# A nanobody at an acidic helix end

A glutamate at the end of a helix marks this site on a heavy metal transport/detoxification protein from Chlorobium, shown here as what may be a single domain. The binder is a nanobody. Every structure and every statement about binding below comes from computational prediction, not measurement.

Target sequence: MQKEFVVTGMRCSSCENLVKEALEELYGVEEVRVSHSEGVVAVSYEPSMVSSAAMIAVIEEQGFKVVS

Starting nanobody: QVQLQESGGGLVQPGGSLRLSCAASGLTLYIPAMGWFRQAPGKEREFVAMIIWKRGRTDYADSVKGRFTISRDNGKNTVYLQMDSLKPEDTAVYYCAAKQTYLLYSTDESKFSSWGQGTQVTVSS

Backbone model:
């Protein structure tokens, strides 16, 4: 299943790696693509193993804000 | 809450080796990283080693790099610290710690939410 989050506060490619690696440590997350220039986090995941709410919490723990 | 139990400490001569183990129990499904800290008498507790659980990336304090190796057993929720070429300066209480935040790269002790009781390692002739 795929989900695209709109995220503010990512200022550089280092932010991309923080978000990507944190999400990849969640069980059920398969693939993560992050673009700080577009403000987007795209995730492929298994919905029976991980929720959108868990992914949002992980993104926001890094210091960024999920707006959608 | 995660509970941590260390084992494997003891007395060893300089140049010797020890292997520490730390078993995690309780709500262990959410442990992004585990690591080891140590505290020598009269000194501040310091970072030793960390492993990021799912992907296995490791990090070490400069003082132990090349001598200590952290590893994990996914099937047992257990981390190990193999300590080789031990020196008297390695004498300390070693604490296992678990990180339950996804701030994966930080080695700051404030990011580790669960701690073991500690195991004594003494390196003396």
């Amino acid at each position: 299943m795929q989900k695209e989050f709109v995220v503010t506060g990512m200022r550089c490619s280092s932010c991309e790696n923080l978000v990507k690696e944190a999400l990849e440590e969640l069980y059920g997350v398969e693939e993560v693509r992050v673009s700080h220039s577009e403000g987007v986090v795209a995730v492929s995941y298994e919905p029976s193993m991980v929720s959108s709410a868990a992914m949002i919490a992980v993104i926001e723990e890094q210091g960024f804000k999920v707006v959608s | 809450q995660v509970q941590l139990q260390e084992s494997g400490g003891g007395l060893v001569q300089p140049g010797g080796s020890l292997r520490l183990s730390c078993a995690a129990s309780g709500l262990t499904l959410y442990i992004p990283a585990m690591g080891w800290f140590r505290q020598a008498p009269g000194k501040e507790r310091e970072f030793v080693a960390m492993i990021i659980w799912k992907r296995g990336r490791t990090d070490y304090a400069d003082s132990v790099k090349g001598r200590f190796t952290i590893s994990r057993d996914n099937g047992k929720n257990t981390v190990y610290l193999q300590m080789d070429s031990l020196k008297p300066e390695d004498t300390a209480v070693y604490y296992c710690a678990a990180k339950q935040t996804y701030l994966l790269y930080s080695t700051d002790e404030s990011k580790f939410s669960s701690w073991g009781q500690g195991t004594q390692v003494t390196v003396s002739s």

Numbering runs sequentially along each chain and follows no antibody scheme. The glutamate is target Glu25, which the starting binder surrounds with Ile52, Lys54 and Arg55 from CDR2 and Tyr102 and Leu104 from CDR3. Nearby on the target lie the acids Glu21, Glu24 and Glu61 and the nonpolar Leu18, Ala22, Leu26 and Val58. All mutations are in the binder, and each variant is built on and compared with the incumbent, the best design up to that point.

## The helix end and the loop beyond it

K54W, applied to the starting nanobody, yields a far looser predicted binder. The binder's Lys54 hydrogen-bonds to the backbone of target Glu24 and Leu26 and rests against Glu25 and Tyr27. With tryptophan there, no reliable complex emerges. Helix ends like this one expose carbonyl oxygens that suit a slender, cationic donor, and a rigid indole is probably a poor substitute.

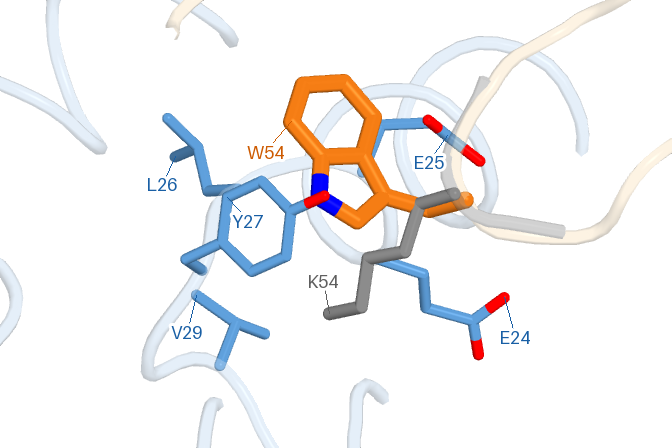
K54W laid onto the earlier pose, with the old side chain gray, the new one orange, and target Glu24, Glu25, Leu26, Tyr27 and Val29 blue. Dashes in these pictures mark polar contacts in a single prediction; the text counts only contacts that most of the models share.

Y30H pushes predicted binding upward. The binder's Tyr30, in CDR1, has no consistent contact, whereas histidine lies against target Glu25 and Tyr27. The smaller polar ring may fit this edge more readily, although the salt bridge from binder Arg57 to target Glu21 lapses. This variant becomes the incumbent.

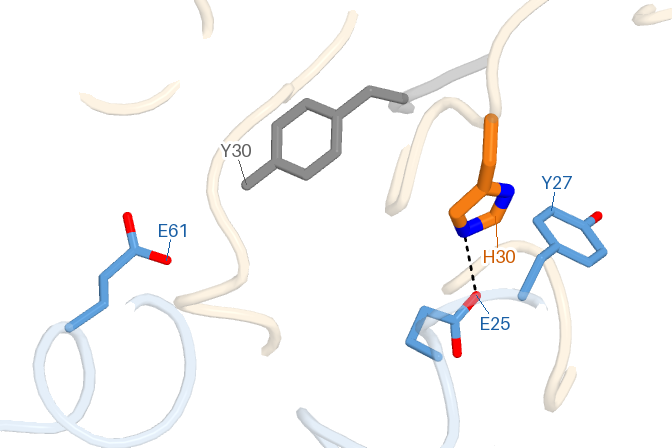
Y30H with target Glu25, Tyr27 and Glu61.

## CDR3 along the helices

With Y105R, the binder underperforms the incumbent in the prediction. Its Tyr105 covers target Leu18 and Glu21 and hydrogen-bonds to the latter; arginine instead touches Ala22 and pairs with Glu25. The pose shifts, and binder Tyr102 leaves Ala22 and Glu25 for the target's Ala54 and Ala57. The new salt bridge apparently does not repay that rearrangement.

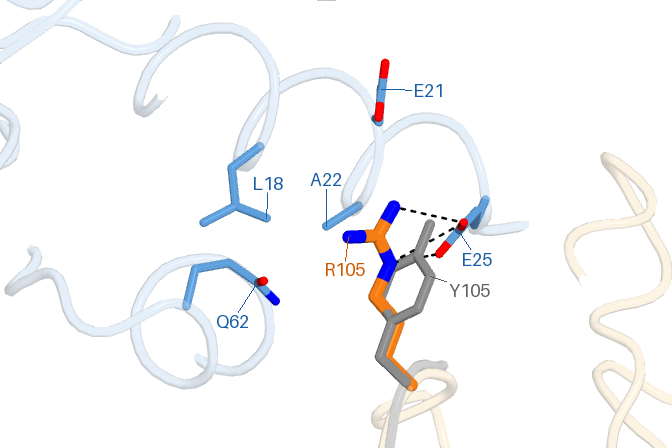
Y105R, the old binder laid onto the new pose, with target Leu18, Glu21, Ala22, Glu25 and Gln62.

The computed verdict on T101G is much weaker binding. The binder's Thr101 only grazes target Glu61, yet the glycine variant has no dependable pose. So slight a contact hardly explains the loss; the branched threonine may instead steady CDR3, which glycine would loosen.

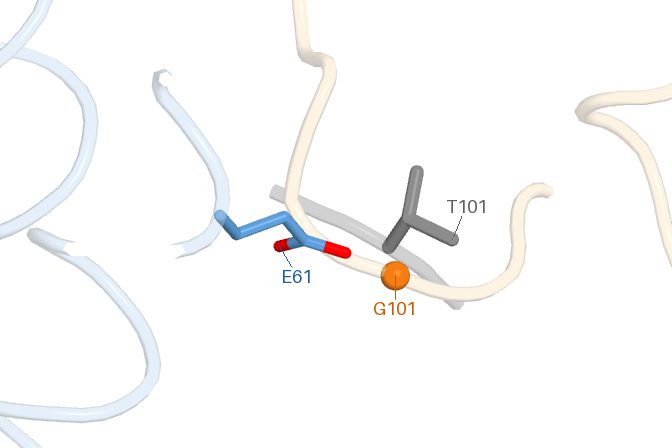
T101G laid onto the earlier pose, with target Glu61.

If P32R and K54W are introduced together, binding is expected to weaken greatly. The binder's Pro32 only brushes target Glu25, while Lys54 bonds to the backbone at the helix end. The variant cannot be placed with confidence. Since K54W does this alone on the starting design, all that can be said of Arg32 is that it offers no rescue.

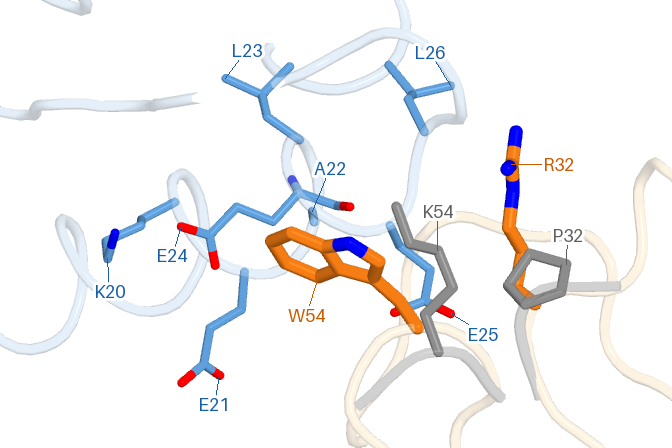
P32R and K54W laid onto the earlier pose, with target residues Lys20 through Leu26.

T101S with L103A yields a looser predicted binder. Ser101 gains a hydrogen bond to target Glu61, but Ala103 only skims Glu61 and Gln62, where leucine sits firmly against Glu61. Lost nonpolar surface may outweigh an exposed hydrogen bond, though the two mutations are not separated.

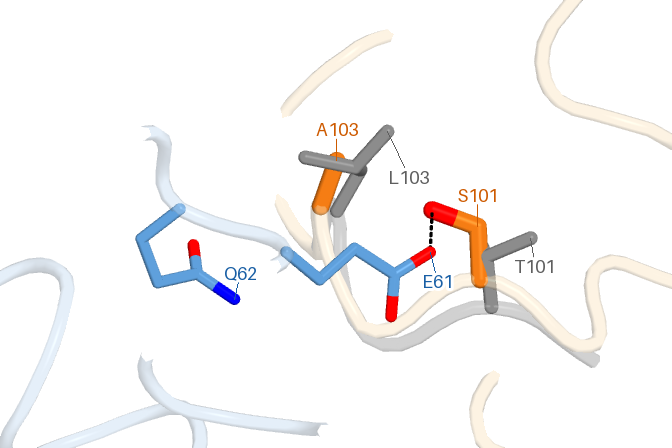
T101S and L103A with target Glu61 and Gln62.

## Around Glu25

I52T moves modelled binding upward. The binder's Ile52 merely leans on target Glu25, while threonine hydrogen-bonds to it. Binder Trp53 also gains a backbone hydrogen bond to Glu25, and Lys54 and Arg57 gain contact with target Leu26 and Glu21 respectively. Threonine keeps the branched shape and plausibly gives an enclosed carboxylate the polar partner it needs. The incumbent now carries Y30H and I52T.

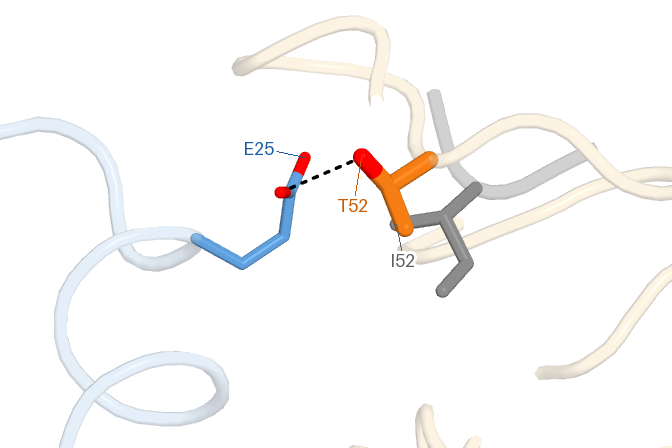
I52T with target Glu25.

With Y102S, the binder is predicted to fall far short of the incumbent. Its Tyr102 spans target Ala22, Glu25, Leu26 and Val58, while its backbone bonds to Glu61 and Gln62. Serine keeps those bonds and adds its own to the same residues, but of the surface under the ring it reaches only Val58. Extra hydrogen bonds seem unable to replace coverage of this largely nonpolar patch.

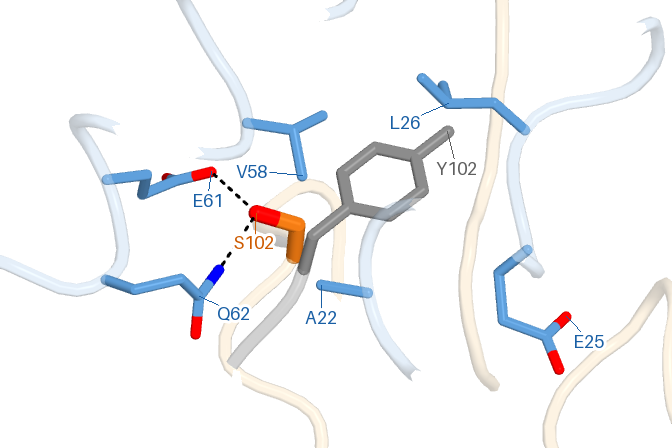
Y102S with target Ala22, Glu25, Leu26, Val58, Glu61 and Gln62.

For R55L with Y102W, the computed verdict is steady binding, and the incumbent stays. Trp102 keeps the tyrosine's contacts except that with target Ala22. Leu55 gives up the salt bridge to target Glu24 but still lies against it, and binder Arg57 switches its salt bridge from Glu21 to Glu24. A large aromatic at 102 and a neighbor's compensating charge may explain the tie, though opposing effects could also cancel.

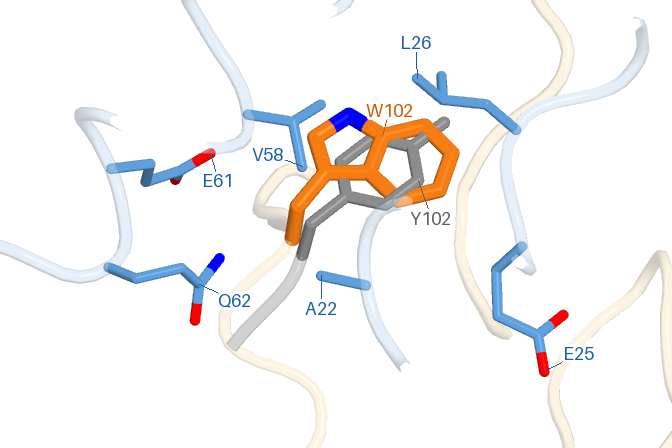
Y102W with target Ala22, Glu25, Leu26, Val58, Glu61 and Gln62.

## The flanks of the site

If L103Y is introduced, binding is expected to weaken sharply. The binder's Leu103 nestles against target Glu61 and Gln62, whereas tyrosine makes only glancing contact with Glu61. The salt bridge from binder Arg57 to target Glu21, present again in the incumbent, is also lost. A long, flat ring probably cannot settle where the compact leucine does.

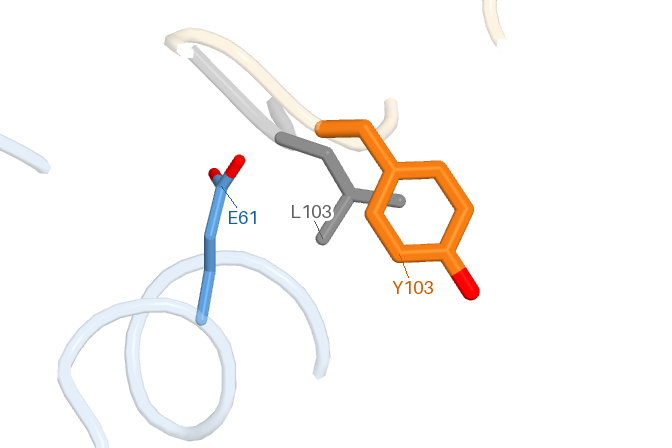
L103Y, the old binder laid onto the new pose, with target Glu61.

R57D with L103K yields a far looser binder in the model. Asp57 replaces the salt bridge to target Glu21 with a like charge close by. Lys103 touches target Glu61 without forming a salt bridge and loses Gln62. Repulsion is a likely contributor, but either mutation could carry much of the loss.

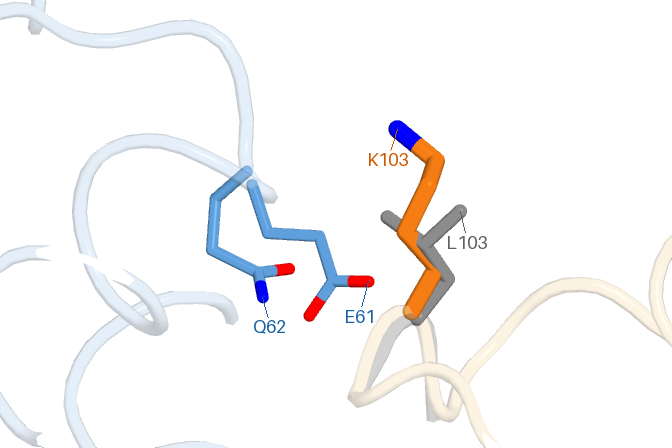
L103K with target Glu61 and Gln62.

H30N with P32L pushes predicted binding downward. The binder's Asn30 loses the histidine's contact with target Tyr27, while Leu32 makes fuller contact with Glu25 than proline does. Binder Trp53 and Lys54 lose their backbone hydrogen bonds to Glu25, and Arg55 its salt bridge to Glu24. Reshaping CDR1 may disturb CDR2, though neither mutation can be singled out.

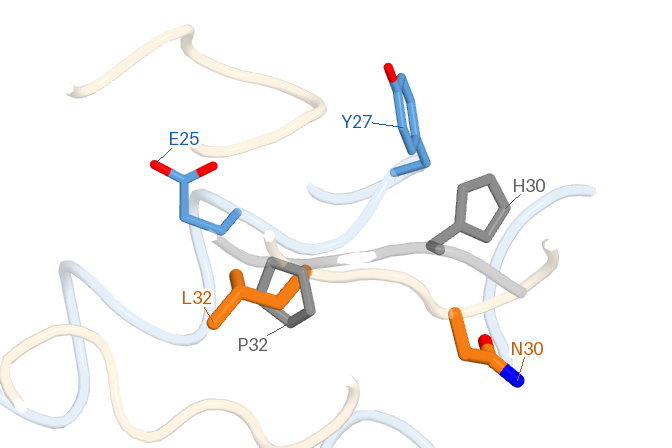
H30N and P32L with target Glu25 and Tyr27.

Carrying K54R and Y102R, the binder greatly underperforms the incumbent in the prediction. Arg54 reproduces the lysine's contacts, including backbone bonds to target Glu24, Leu26 and Val29. Arg102 still reaches Leu26 and Val58 and bonds to the backbone of Glu25, but no longer covers Ala22 and Glu25. As with serine, losing the ring is the likelier cause, although K54R is never tested alone.

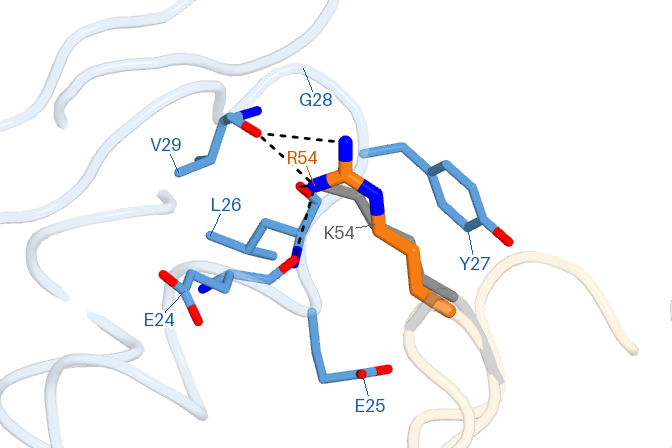
K54R with target Glu24, Glu25, Leu26, Tyr27, Gly28 and Val29.

## Beside Glu61 and Glu25

The computed verdict on T101D is greatly weakened binding. In the incumbent, binder Thr101 rests against target Glu61; with aspartate, no trustworthy pose is found. Neighboring carboxylates would repel, and any support that threonine gives the loop may be lost too.

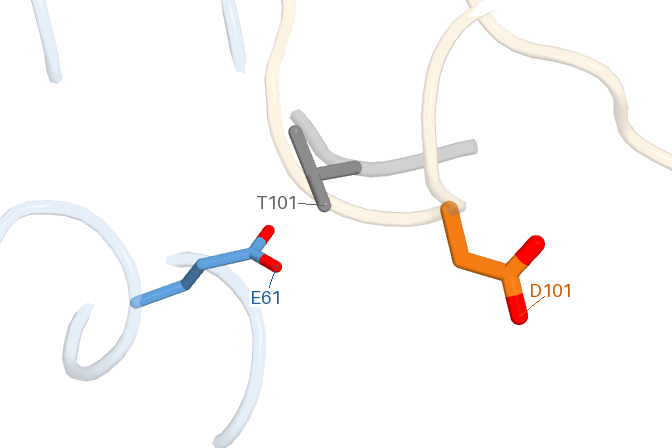
T101D laid onto the earlier pose, with target Glu61.

If T52G is introduced, binding is expected to weaken. The binder's Thr52 hydrogen-bonds to target Glu25, which glycine scarcely reaches. Removing the side chain supports the inference that its hydroxyl matters.

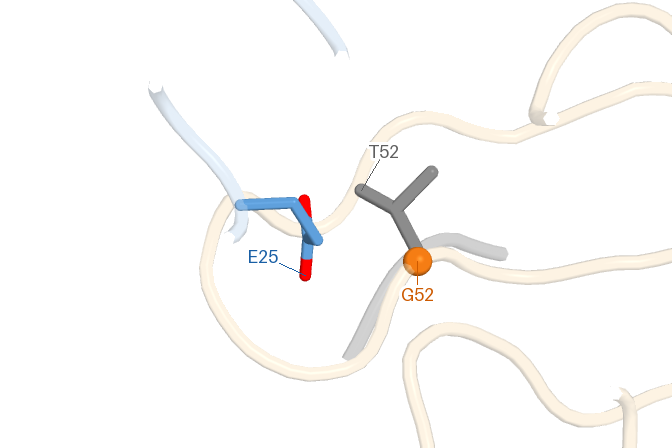
T52G with target Glu25.

T101H yields a looser predicted binder. Histidine lies against target Glu61 just as threonine does, so the contacts do not explain the decline. Taken with the glycine and aspartate variants, it suggests that threonine's compact, branched shape suits this position in the binder.

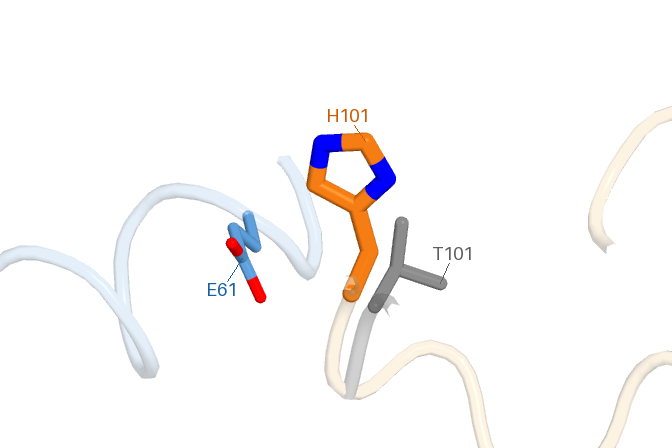
T101H with target Glu61.

T52H sends modelled binding downward. Histidine loses the threonine's hydrogen bond and hardly meets target Glu25, while binder Arg57 no longer lies along target Glu21. Histidine can donate a hydrogen bond, so the position appears to need a donor of the right size and reach.

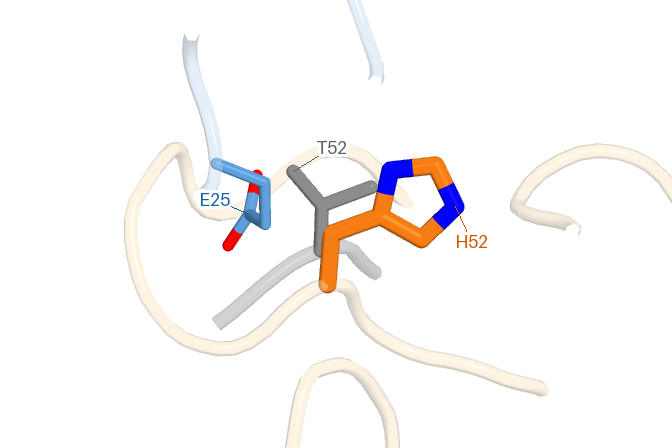
T52H with target Glu25.

## The Leu18 and Gln62 edge

With Y105R and F112Y together, the binder is predicted to outperform the incumbent. Arg105 keeps the tyrosine's contact with target Leu18, gives up Asn17, and turns the hydrogen bond to Glu21 into a salt bridge. Binder position 112 makes no steady target contact with either side chain. Elsewhere, binder Arg55 trades its Glu24 salt bridge for a bond to the backbone of target Glu30, His30 leaves target Tyr27, and Trp53 loses its backbone bond to Glu25.

Earlier, Y105R alone pairs with Glu25 in a shifted pose and fares worse. Here Thr52 already engages Glu25, which may steer the arginine toward Glu21, or Tyr112 may influence the loop indirectly. The credit cannot be divided, and both mutations join the incumbent.

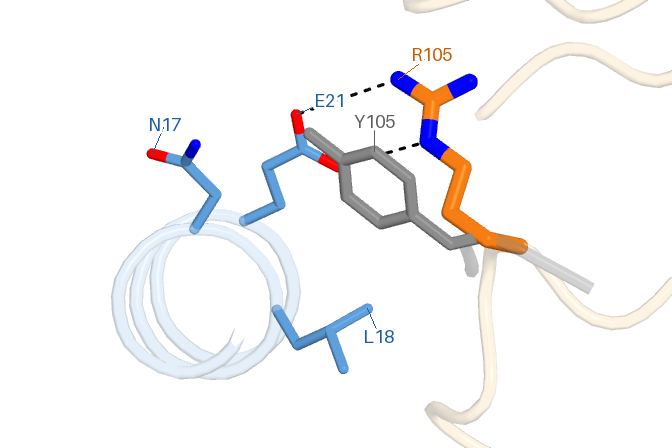
Y105R with target Asn17, Leu18 and Glu21.

For L103F, the computed verdict is much weaker binding. Phenylalanine keeps the leucine's contact with target Gln62 but loses Glu61, and binder Leu104 comes away from target Glu21. Since tyrosine also fares badly here, the aromatic shape is a likelier problem than the hydroxyl.

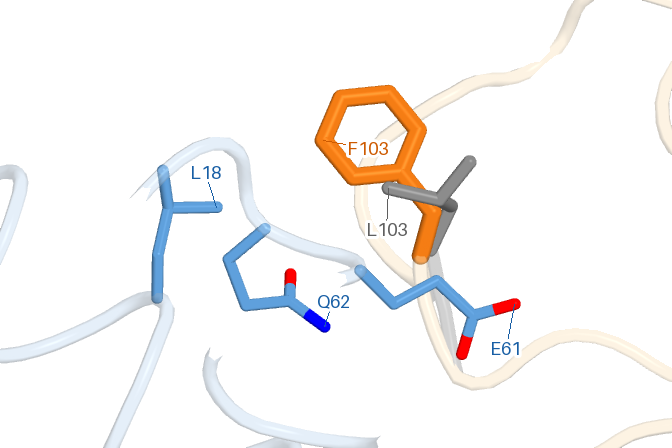
L103F with target Leu18, Glu61 and Gln62.

## The assembled interface

The best design carries Y30H, I52T, Y105R and F112Y. It is predicted to bind far better than the starting nanobody, with a confidently modelled interface.

Final nanobody: QVQLQESGGGLVQPGGSLRLSCAASGLTLHIPAMGWFRQAPGKEREFVAMITWKRGRTDYADSVKGRFTISRDNGKNTVYLQMDSLKPEDTAVYYCAAKQTYLLRSTDESKYSSWGQGTQVTVSS

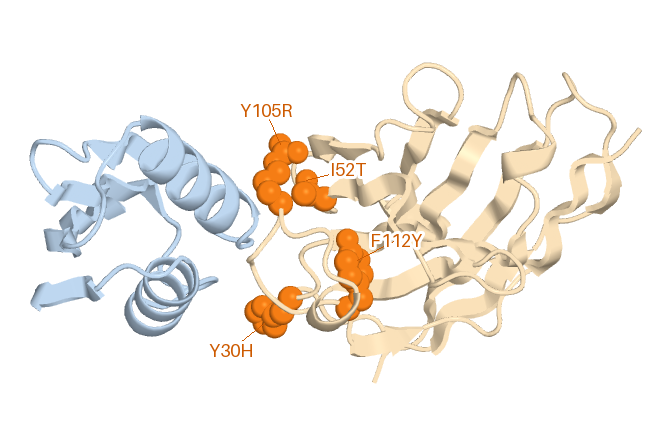
The final complex, with the target pale blue, the binder pale orange and the side chains that differ from the start as orange spheres.

The predictions favor a binder that encloses target Glu25 and offers it a short hydrogen-bond donor, with threonine at 52 preferred to isoleucine, glycine or histidine. They favor lysine at 54 for the exposed backbone at the helix end, and a large aromatic at 102 over target Leu26 and Val58, with its backbone bonded to Glu61 and Gln62. Beside these, Thr101 and Leu103 are the preferred partners for the Glu61 edge, and Leu104 lies across Glu21 and Glu25.

Positive charge suits target Glu21 and Glu24, which binder Arg57 bridges. Arg105 is favored only in the setting where it pairs with Glu21, alongside Thr52 and Tyr112, while the charge at 55 appears dispensable, at least with Trp102. Histidine is preferred to tyrosine at binder position 30, although its contacts do not persist.

The predictions disfavor acids facing the target's glutamates, tryptophan at 54, glycine or histidine at 101, aromatics at 103 and loss of the ring at 102. On this acidic surface, they favor added charges and hydrogen bonds only where the close fit around Glu25 survives.